# Mutations in a nanobody against a DUF1828 domain-containing protein

The target is a DUF1828 domain-containing protein from Lentilactobacillus kisonensis.

Target sequence: MINPLNNVFNKLKVNSVKSTYHFEMPDNAKIIIVTPFVDPFGDGITLSMIEKEGAFTVSDDGYTLWNLRTRIINGDNEAKYNRLLAAIGNHNQVNLTSHIGLSKSGGEDEIPQLINTVTQTIIEINTMAYWLNSQ

Starting nanobody, numbered sequentially along the chain: DVQLQESGGGSVQAGGSLTLSCTASGLTRYIRRTGWYRQAPGKERELIATIGRGGRTDYKDSVQGRFIITRDNTGDNTKSTVTLQMNRLKPEDTAVYYCNTRVAGEFEGTWGQGTRVTVSS

Folding the sequences together gives this model.
Amino acid sequence: MINPLNNVFNKLKVNSVKSTYHFEMPDNAKIIIVTPFVDPFGDGITLSMIEKEGAFTVSDDGYTLWNLRTRIINGDNEAKYNRLLAAIGNHNQVNLTSHIGLSKSGGEDEIPQLINTVTQTIIEINTMAYWLNSQ
Amino acid sequence: DVQLQESGGGSVQAGGSLTLSCTASGLTRYIRRTGWYRQAPGKERELIATIGRGGRTDYKDSVQGRFIITRDNTGDNTKSTVTLQMNRLKPEDTAVYYCNTRVAGEFEGTWGQGTRVTVSS
């Protein structure tokens, strides 16, 4: 009698993450990573990845900061939100700059962790910003 | 990889209506959000309406209830048209209107050239 957990385990090793993420290479310069997650504003979380001289950089292409600046962040609250973004970025070791957005770089063997860490940072930032804005 | 073409601007009397269109072509599958901005003479460009991939809309208070943003992704996947129906127009709505589309993999987004709307008293 076949153990059902062994069968499921083998399927999980092969296919489970692939079926929830979608990858596309629209040109030779980048990979688009469509995650299964949705932000509080109803948009799917999508990343890009580029390679330069052996280093891989995963980024949100500035979307998170742009979206918060258009909907939540203004002159009266900018300092509070800048502290929030810096705290979360520093905790997750994810870069945040106005010309790149949220990003993290690493070697080829780190790519799954880069995707996960940038995605987690996006979720944390948007969740905290949404909650603070509702106060 | 996305190009925008805007249309529908013009002149109208106060209380009238106009419909603006923004047609995106190219890599439209990964459009994350499209917005309409306007810039009145002597003022900064301001976001007035957006529509996301899931269809959620958001409006600036000054246009809420008068403007309606919609998206039509006809089955061609190579084109996406976002429409701004502007009703009960006021002289204060006079501005150049710009479409902006945020697409995965593009940092600054793509802007249209702008279309002028003039509302006379």
């Amino acid at each position: 009698m076949i153990n059902p957990l062994n069968n499921v385990f083998n399927k999980l090793k092969v296919n489970s993450v692939k079926s929830t993420y979608h990858f596309e290479m629209p040109d030779n310069a980048k990979i688009i990573i469509v995650t299964p997650f949705v932000d509080p504003f109803g948009d799917g979380i999508t990343l890009s990845m580029i390679e330069k001289e052996g280093a891989f950089t995963v980024s949100d292409d500035g979307y998170t900061l742009w979206n918060l600046r258009t909907r939540i962040i203004n002159g009266d609250n900018e300092a509070k939100y800048n502290r929030l973004l810096a705290a979360i970025g520093n905790h997750n070791q994810v870069n945040l700059t106005s010309h790149i957005g949220l990003s993290k770089s690493g070697g080829e063997d780190e790519i799954p962790q880069l995707i996960n860490t940038v995605t987690q940072t996006i979720i944390e930032i948007n969740t905290m910003a949404y909650w603070l804005n509702s106060q | 990889d996305v190009q925008l073409q805007e249309s529908g601007g013009g002149s109208v009397q106060a209380g009238g209506s106009l419909t603006l269109s923004c047609t995106a072509s190219g890599l439209t599958r990964y459009i994350r959000r499209t917005g309409w901005y306007r810039q009145a003479p002597g003022k900064e460009r301001e976001l007035i309406a957006t529509i996301g991939r899931g269809g959620r809309t958001d409006y600036k208070d000054s246009v809420q209830g008068r403007f309606i943003i919609t998206r039509d992704n006809t089955g061609d996947n190579t084109k996406s048209t976002v429409t701004l129906q502007m009703n009960r127009l006021k002289p204060e709505d006079t501005a150049v209107y710009y479409c902006n589309t945020r697409v995965a993999g593009e940092f600054e987004g793509t802007w249209g050239q702008g279309t002028r709307v003039t509302v006379s008293s």

All structures and binding effects described here are predicted by computation, and none has been measured experimentally.

## R33W+R102H

In the starting design, the first reference, binder Arg33 (CDR1) and Arg102 (CDR3) both rest against target Tyr63 and Trp66. Arg33 also forms a salt bridge with target Asp43 and lies near the like-charged target Arg71. R33W+R102H is predicted to make the nanobody bind worse. The variant cannot be placed reliably on the target. Rigid rings may substitute poorly for flexible arginines, but neither mutation is isolated.

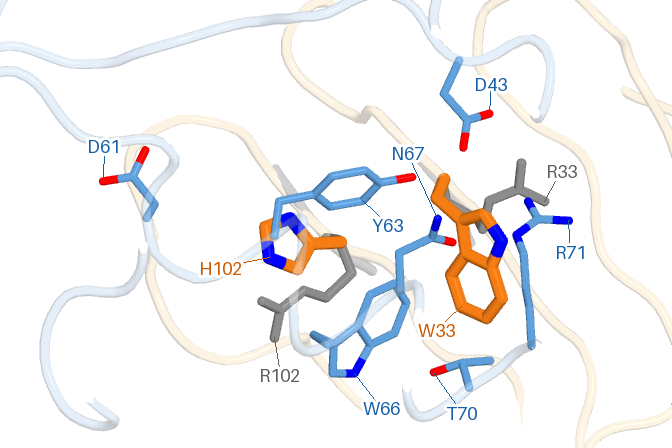
R33W+R102H near target Asp43, Tyr63, Trp66 and Arg71, with old side chains gray, new ones orange and target residues blue. The close-ups each come from a single predicted structure, whose polar contacts are dashed; the discussion ignores those that don't recur across predictions.

## Y30S+D58S

Binder Tyr30 (CDR1) hydrogen-bonds to target Glu24 and lies against Glu24 and Ile32, while binder Asp58 (CDR2) pairs with target Arg71. Predicted affinity decreases sharply following Y30S+D58S. No dependable binding geometry emerges; serine is probably too small to replace the ring, and it lacks the charge for a salt bridge.

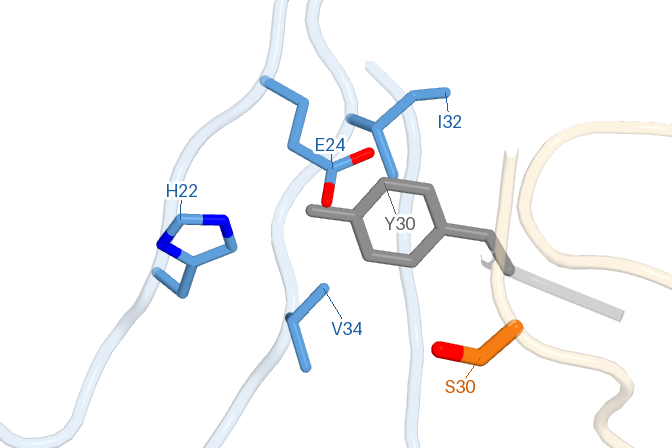
Y30S beside target His22, Glu24, Ile32 and Val34.

## G52L+R56L

In CDR2, binder Gly52 has no steady target contact, and binder Arg56 leans on target Phe41. The sequence containing G52L+R56L is modelled to bind much more loosely. Its placement is uncertain, so contacts cannot explain the loss. One possibility is that the loop cannot accommodate leucine in place of glycine.

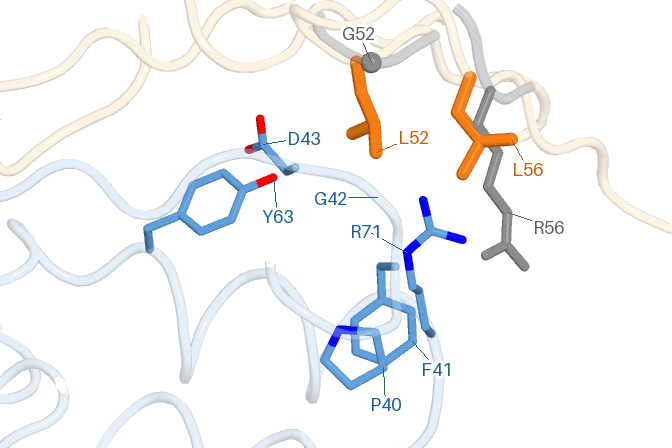
G52L+R56L with target Pro40, Phe41, Gly42 and Asp43.

## R32L+F107R

Binder Arg32 (CDR1) hydrogen-bonds to the backbone of target Thr46 and contacts target Tyr63. Binder Phe107 (CDR3) sits against target Asp61, Gly62, His99 and Ile100. R32L+F107R is expected to weaken binding. The complex is poorly defined, but leucine cannot donate a side-chain hydrogen bond, and arginine may fit badly where a nonpolar ring lay.

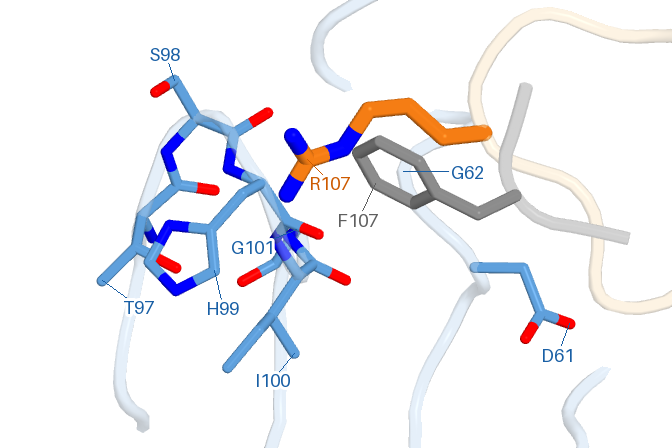
F107R, laid onto the reference pose, among target Asp61, Gly62, His99 and Ile100.

## G105S+F107Y

Binder Gly105 (CDR3) makes a backbone hydrogen bond to target Asp61, which binder Phe107 also touches. After G105S+F107Y, computed affinity falls far below that of the reference. The variant has no reliable pose. Both mutations add polar bulk, which could distort the loop or crowd its fit.

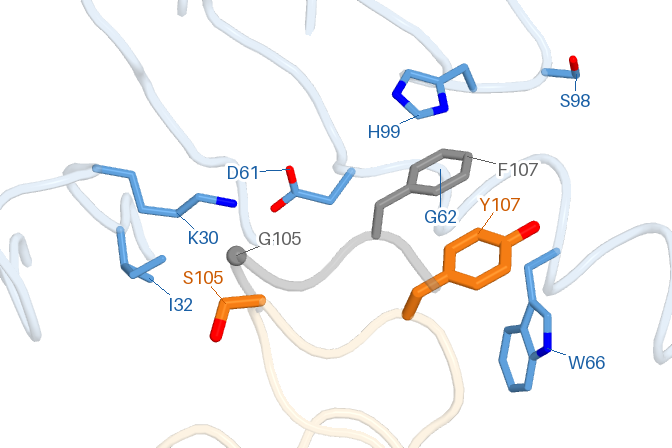
G105S+F107Y near target Lys30, Asp61, Gly62 and His99.

## R33Y+R102K

This variant replaces the binder arginines lying on target Tyr63 and Trp66, including the partner of target Asp43. With R33Y+R102K, the nanobody is predicted to bind more loosely. Binder Tyr33 retains only the Trp66 contact, and binder Lys102 hydrogen-bonds to the backbone of target Asp61 instead of meeting the rings. Binder Ala104 also leaves target Thr46. Reduced coverage of the aromatic patch is a plausible cause.

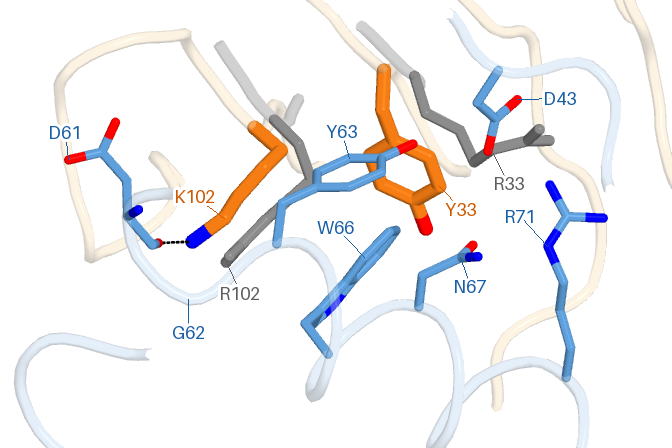
R33Y+R102K with target Asp43, Asp61, Tyr63 and Trp66.

## T50W+G105N

Binder Thr50 (CDR2) makes no persistent target contact, whereas binder Gly105 bonds through its backbone to target Asp61. T50W+G105N makes modelled binding much worse. No trustworthy arrangement is found. Tryptophan may be too large, or CDR3 may depend on glycine's backbone freedom, which would also fit the G105S-containing variant.

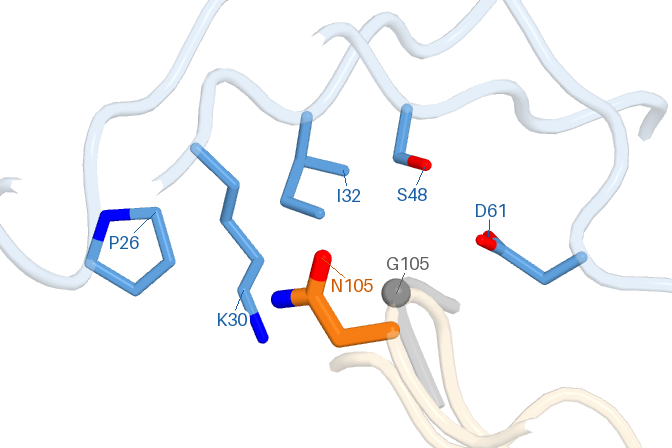
G105N, superimposed on the reference pose, near target Lys30, Ile32 and Asp61.

## R102V

Binder Arg102, which lies along target Tyr63 and Trp66, is here mutated alone. Predicted affinity decreases following R102V. Valine still touches both rings, but binder Leu27, Ala104 and Gly105 lose their respective contacts with target Pro26, Ile32 and Asp61. Despite new contacts at target Gly42 and Asp43, the short, branched side chain seems to seat the nanobody less well.

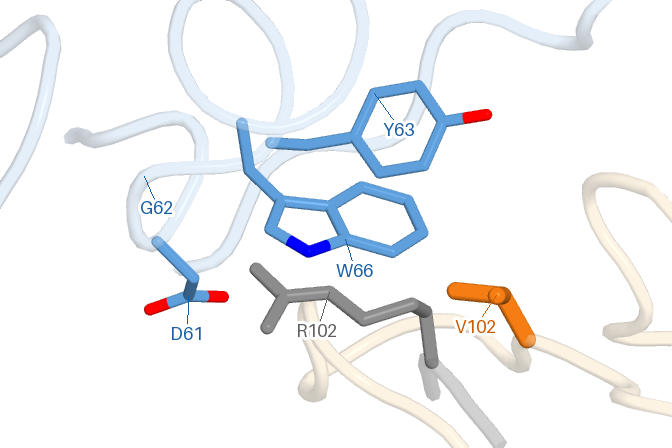
R102V beside target Asp61, Gly62, Tyr63 and Trp66.

## Y30K

Binder Tyr30 provides a hydrogen bond to target Glu24 and a ring against target Ile32. The sequence containing Y30K is expected to bind far more loosely. Its pose is unresolved. Although lysine could in principle pair with glutamate, charge apparently cannot replace tyrosine's shape and hydroxyl, consistent with the Y30S-containing variant.

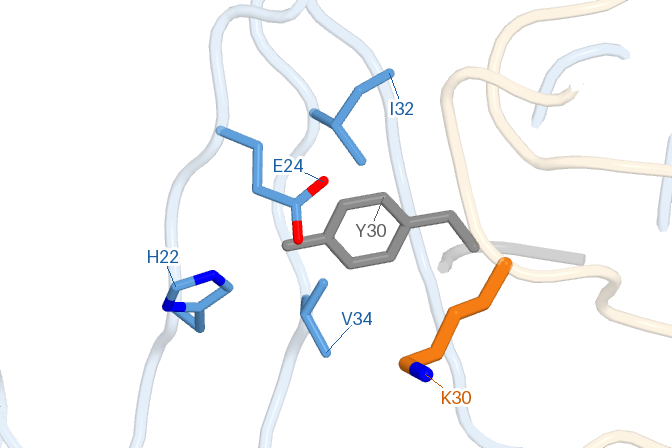
Y30K with target His22, Glu24, Ile32 and Val34.

## R53S+R56G

In CDR2, binder Arg53 has no stable partner on the target, and binder Arg56 contacts target Phe41. R53S+R56G is predicted to make the nanobody bind better, and this variant becomes the reference.

Binder Ser53 hydrogen-bonds through its backbone to target Asp43 and also bonds to the backbone of target Gly44. Binder Gly56 gives up the Phe41 contact, while binder Arg32 gains a salt bridge with target Asp61. Smaller residues may let CDR2 settle against the target loop, although the two mutations' contributions cannot be separated.

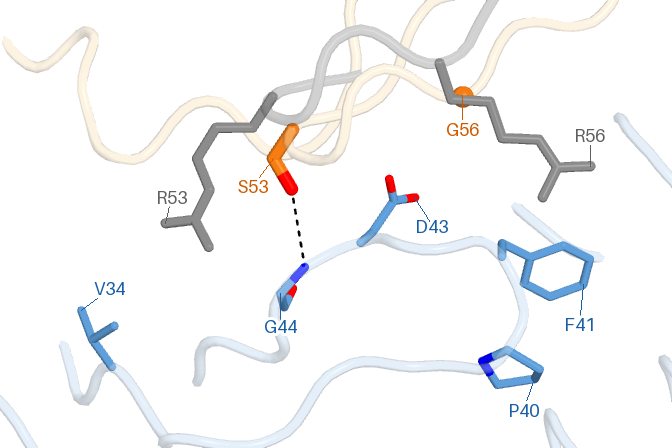
R53S+R56G near target Phe41, Asp43 and Gly44.

## A104S+F107W

In CDR3, binder Ala104 touches target Ile32 and Thr46, and binder Phe107 meets target Asp61, Gly62, His99 and Ile100. Relative to the new reference, computed affinity drops steeply following A104S+F107W. The serine keeps only Thr46, the tryptophan extends to target Ser98 and Gly101, and binder Arg32 loses its salt bridge. The larger ring may displace the loop, or the hydroxyl may suit nonpolar Ile32 poorly.

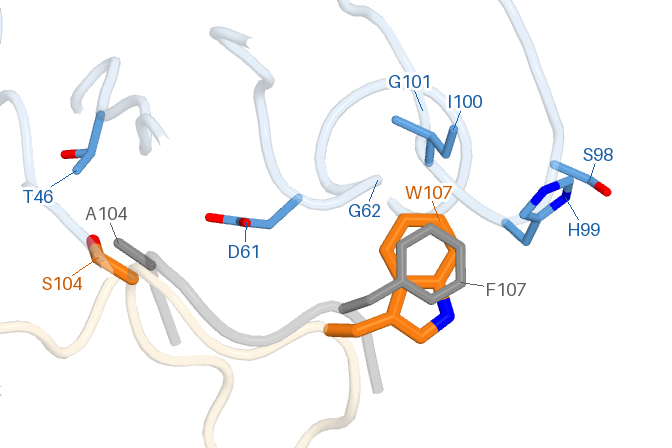
A104S+F107W with target Thr46, Asp61, Ser98, His99 and Ile100.

## A104G+F107N

The same binder positions now lose the methyl group facing target Ile32 and Thr46 and the ring beside target His99 and Ile100. With A104G+F107N, modelled binding is much looser. Glycine only grazes target Thr46, and asparagine scarcely reaches target Asp61. Binder Arg32 and Arg33 also lose their salt bridges. Lost nonpolar packing is a likely cause.

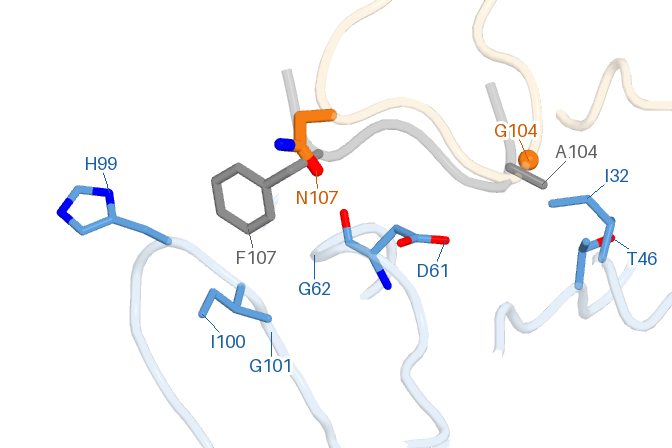
A104G+F107N near target Ile32, Thr46, Asp61 and His99.

## R32N+G54R

Binder Arg32 bonds to the target backbone at Thr46 and Asp60, pairs with target Asp61 and touches target Tyr63. Binder Gly54 (CDR2) only brushes target Gly42 and Asp43. R32N+G54R is predicted to make binding far worse. The asparagine retains only Tyr63, while the new arginine meets target Val38 and forms a backbone-to-backbone hydrogen bond with Gly42. These gains probably fail to offset the lost polar network at position 32.

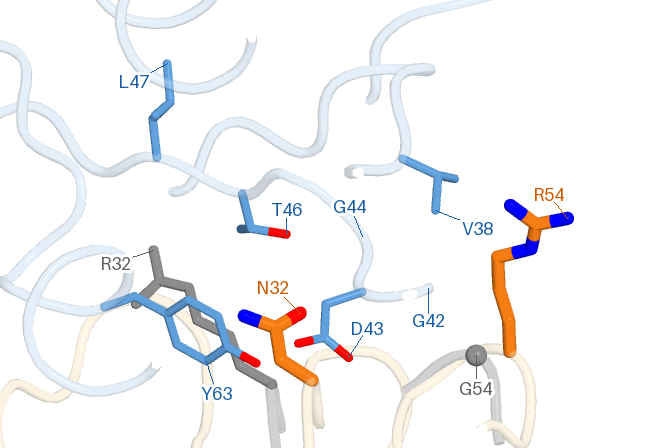
R32N+G54R with target Val38, Gly42, Thr46 and Tyr63.

## G109D

Binder Gly109 (CDR3) has no lasting contact with the target. Predicted affinity increases following G109D, which is carried forward with R53S+R56G in the reference.

Binder Asp109 lies against target Trp66 and hydrogen-bonds to it, plausibly because a carboxylate is a good acceptor for the indole NH. Binder Arg32 and Arg33 lose their salt bridges but gain hydrogen bonds to the target's Gly44 backbone and Asn67, respectively. Those salt bridges therefore appear dispensable.

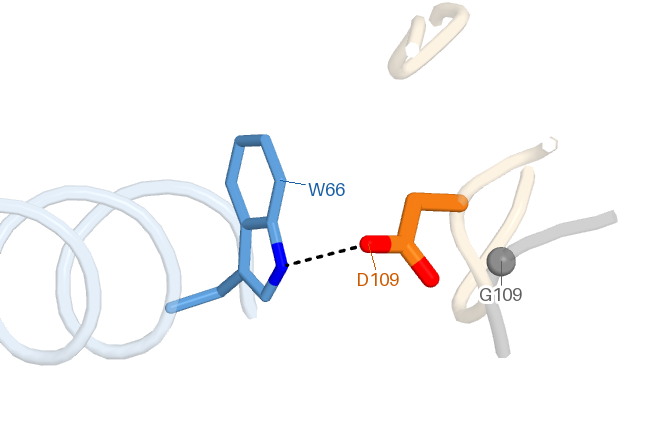
G109D beside target Trp66.

## R33K+T50S

Binder Arg33 now rests on target Trp66 and hydrogen-bonds to target Asn67 and Thr70, while binder Thr50 touches and hydrogen-bonds to target Arg71. The sequence containing R33K+T50S is expected to bind more loosely. Lysine keeps Trp66 and Asn67 and pairs with target Asp43, but misses Thr70. Serine hardly reaches Arg71, and binder Asp109 loses its packing against Trp66. Either smaller side chain may loosen the fit along this helical surface.

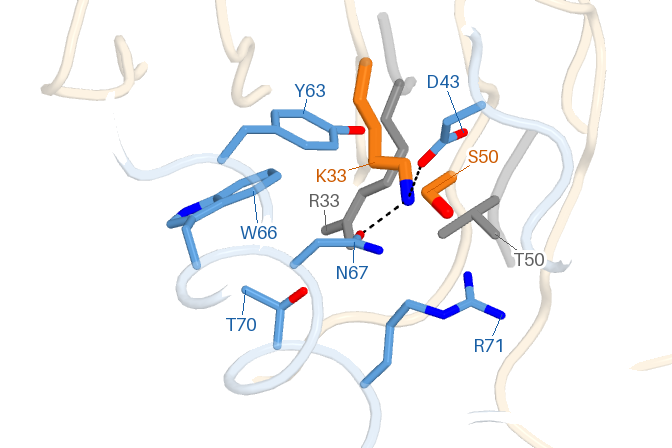
R33K+T50S near target Asp43, Trp66, Asn67, Thr70 and Arg71.

## The final design and what the target favors

The best design carries R53S+R56G+G109D. It is predicted to bind far better than the starting nanobody, with moderate confidence in the modelled interface.

Final sequence: DVQLQESGGGSVQAGGSLTLSCTASGLTRYIRRTGWYRQAPGKERELIATIGSGGGTDYKDSVQGRFIITRDNTGDNTKSTVTLQMNRLKPEDTAVYYCNTRVAGEFEDTWGQGTRVTVSS

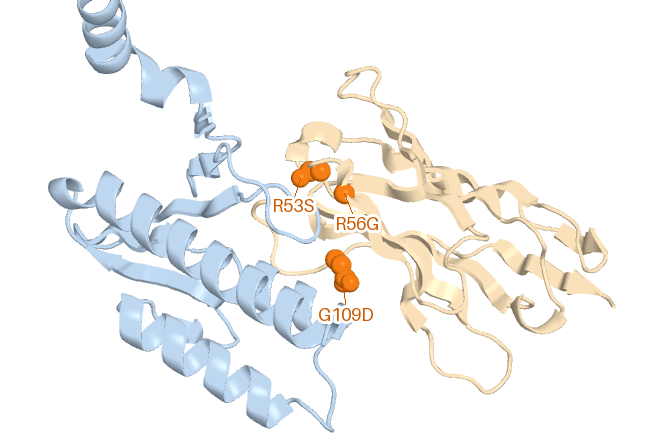
The final complex, with the target pale blue, the binder pale orange and the side chains changed by R53S+R56G+G109D as orange spheres.

The predictions favor a binder that covers the target's helical surface from Tyr63 to Arg71. Long arginines at binder positions 33 and 102 and an aspartate at 109 surround target Trp66, while binder Thr50 and Asp58 offer a hydroxyl and a negative charge to target Arg71.

Elsewhere, they favor tyrosine at binder position 30 for target Glu24 and Ile32, and arginine at 32 to reach the target backbone at Gly44 and Thr46. Small residues at binder positions 53 and 56, tested together, suit the target loop from Phe41 to Gly44. CDR3 fares best with compact Ala104 and Gly105, and with Phe107 against target Asp61, His99 and Ile100.

Single mutations argue against lysine at binder position 30 and valine at 102. Paired mutations argue less directly against bulk at 50 or 52, a shorter residue at 32, any side chain at 105, and replacing Arg33, Ala104 or Phe107. An added salt bridge or a broader contact surface does not by itself ensure tighter predicted binding.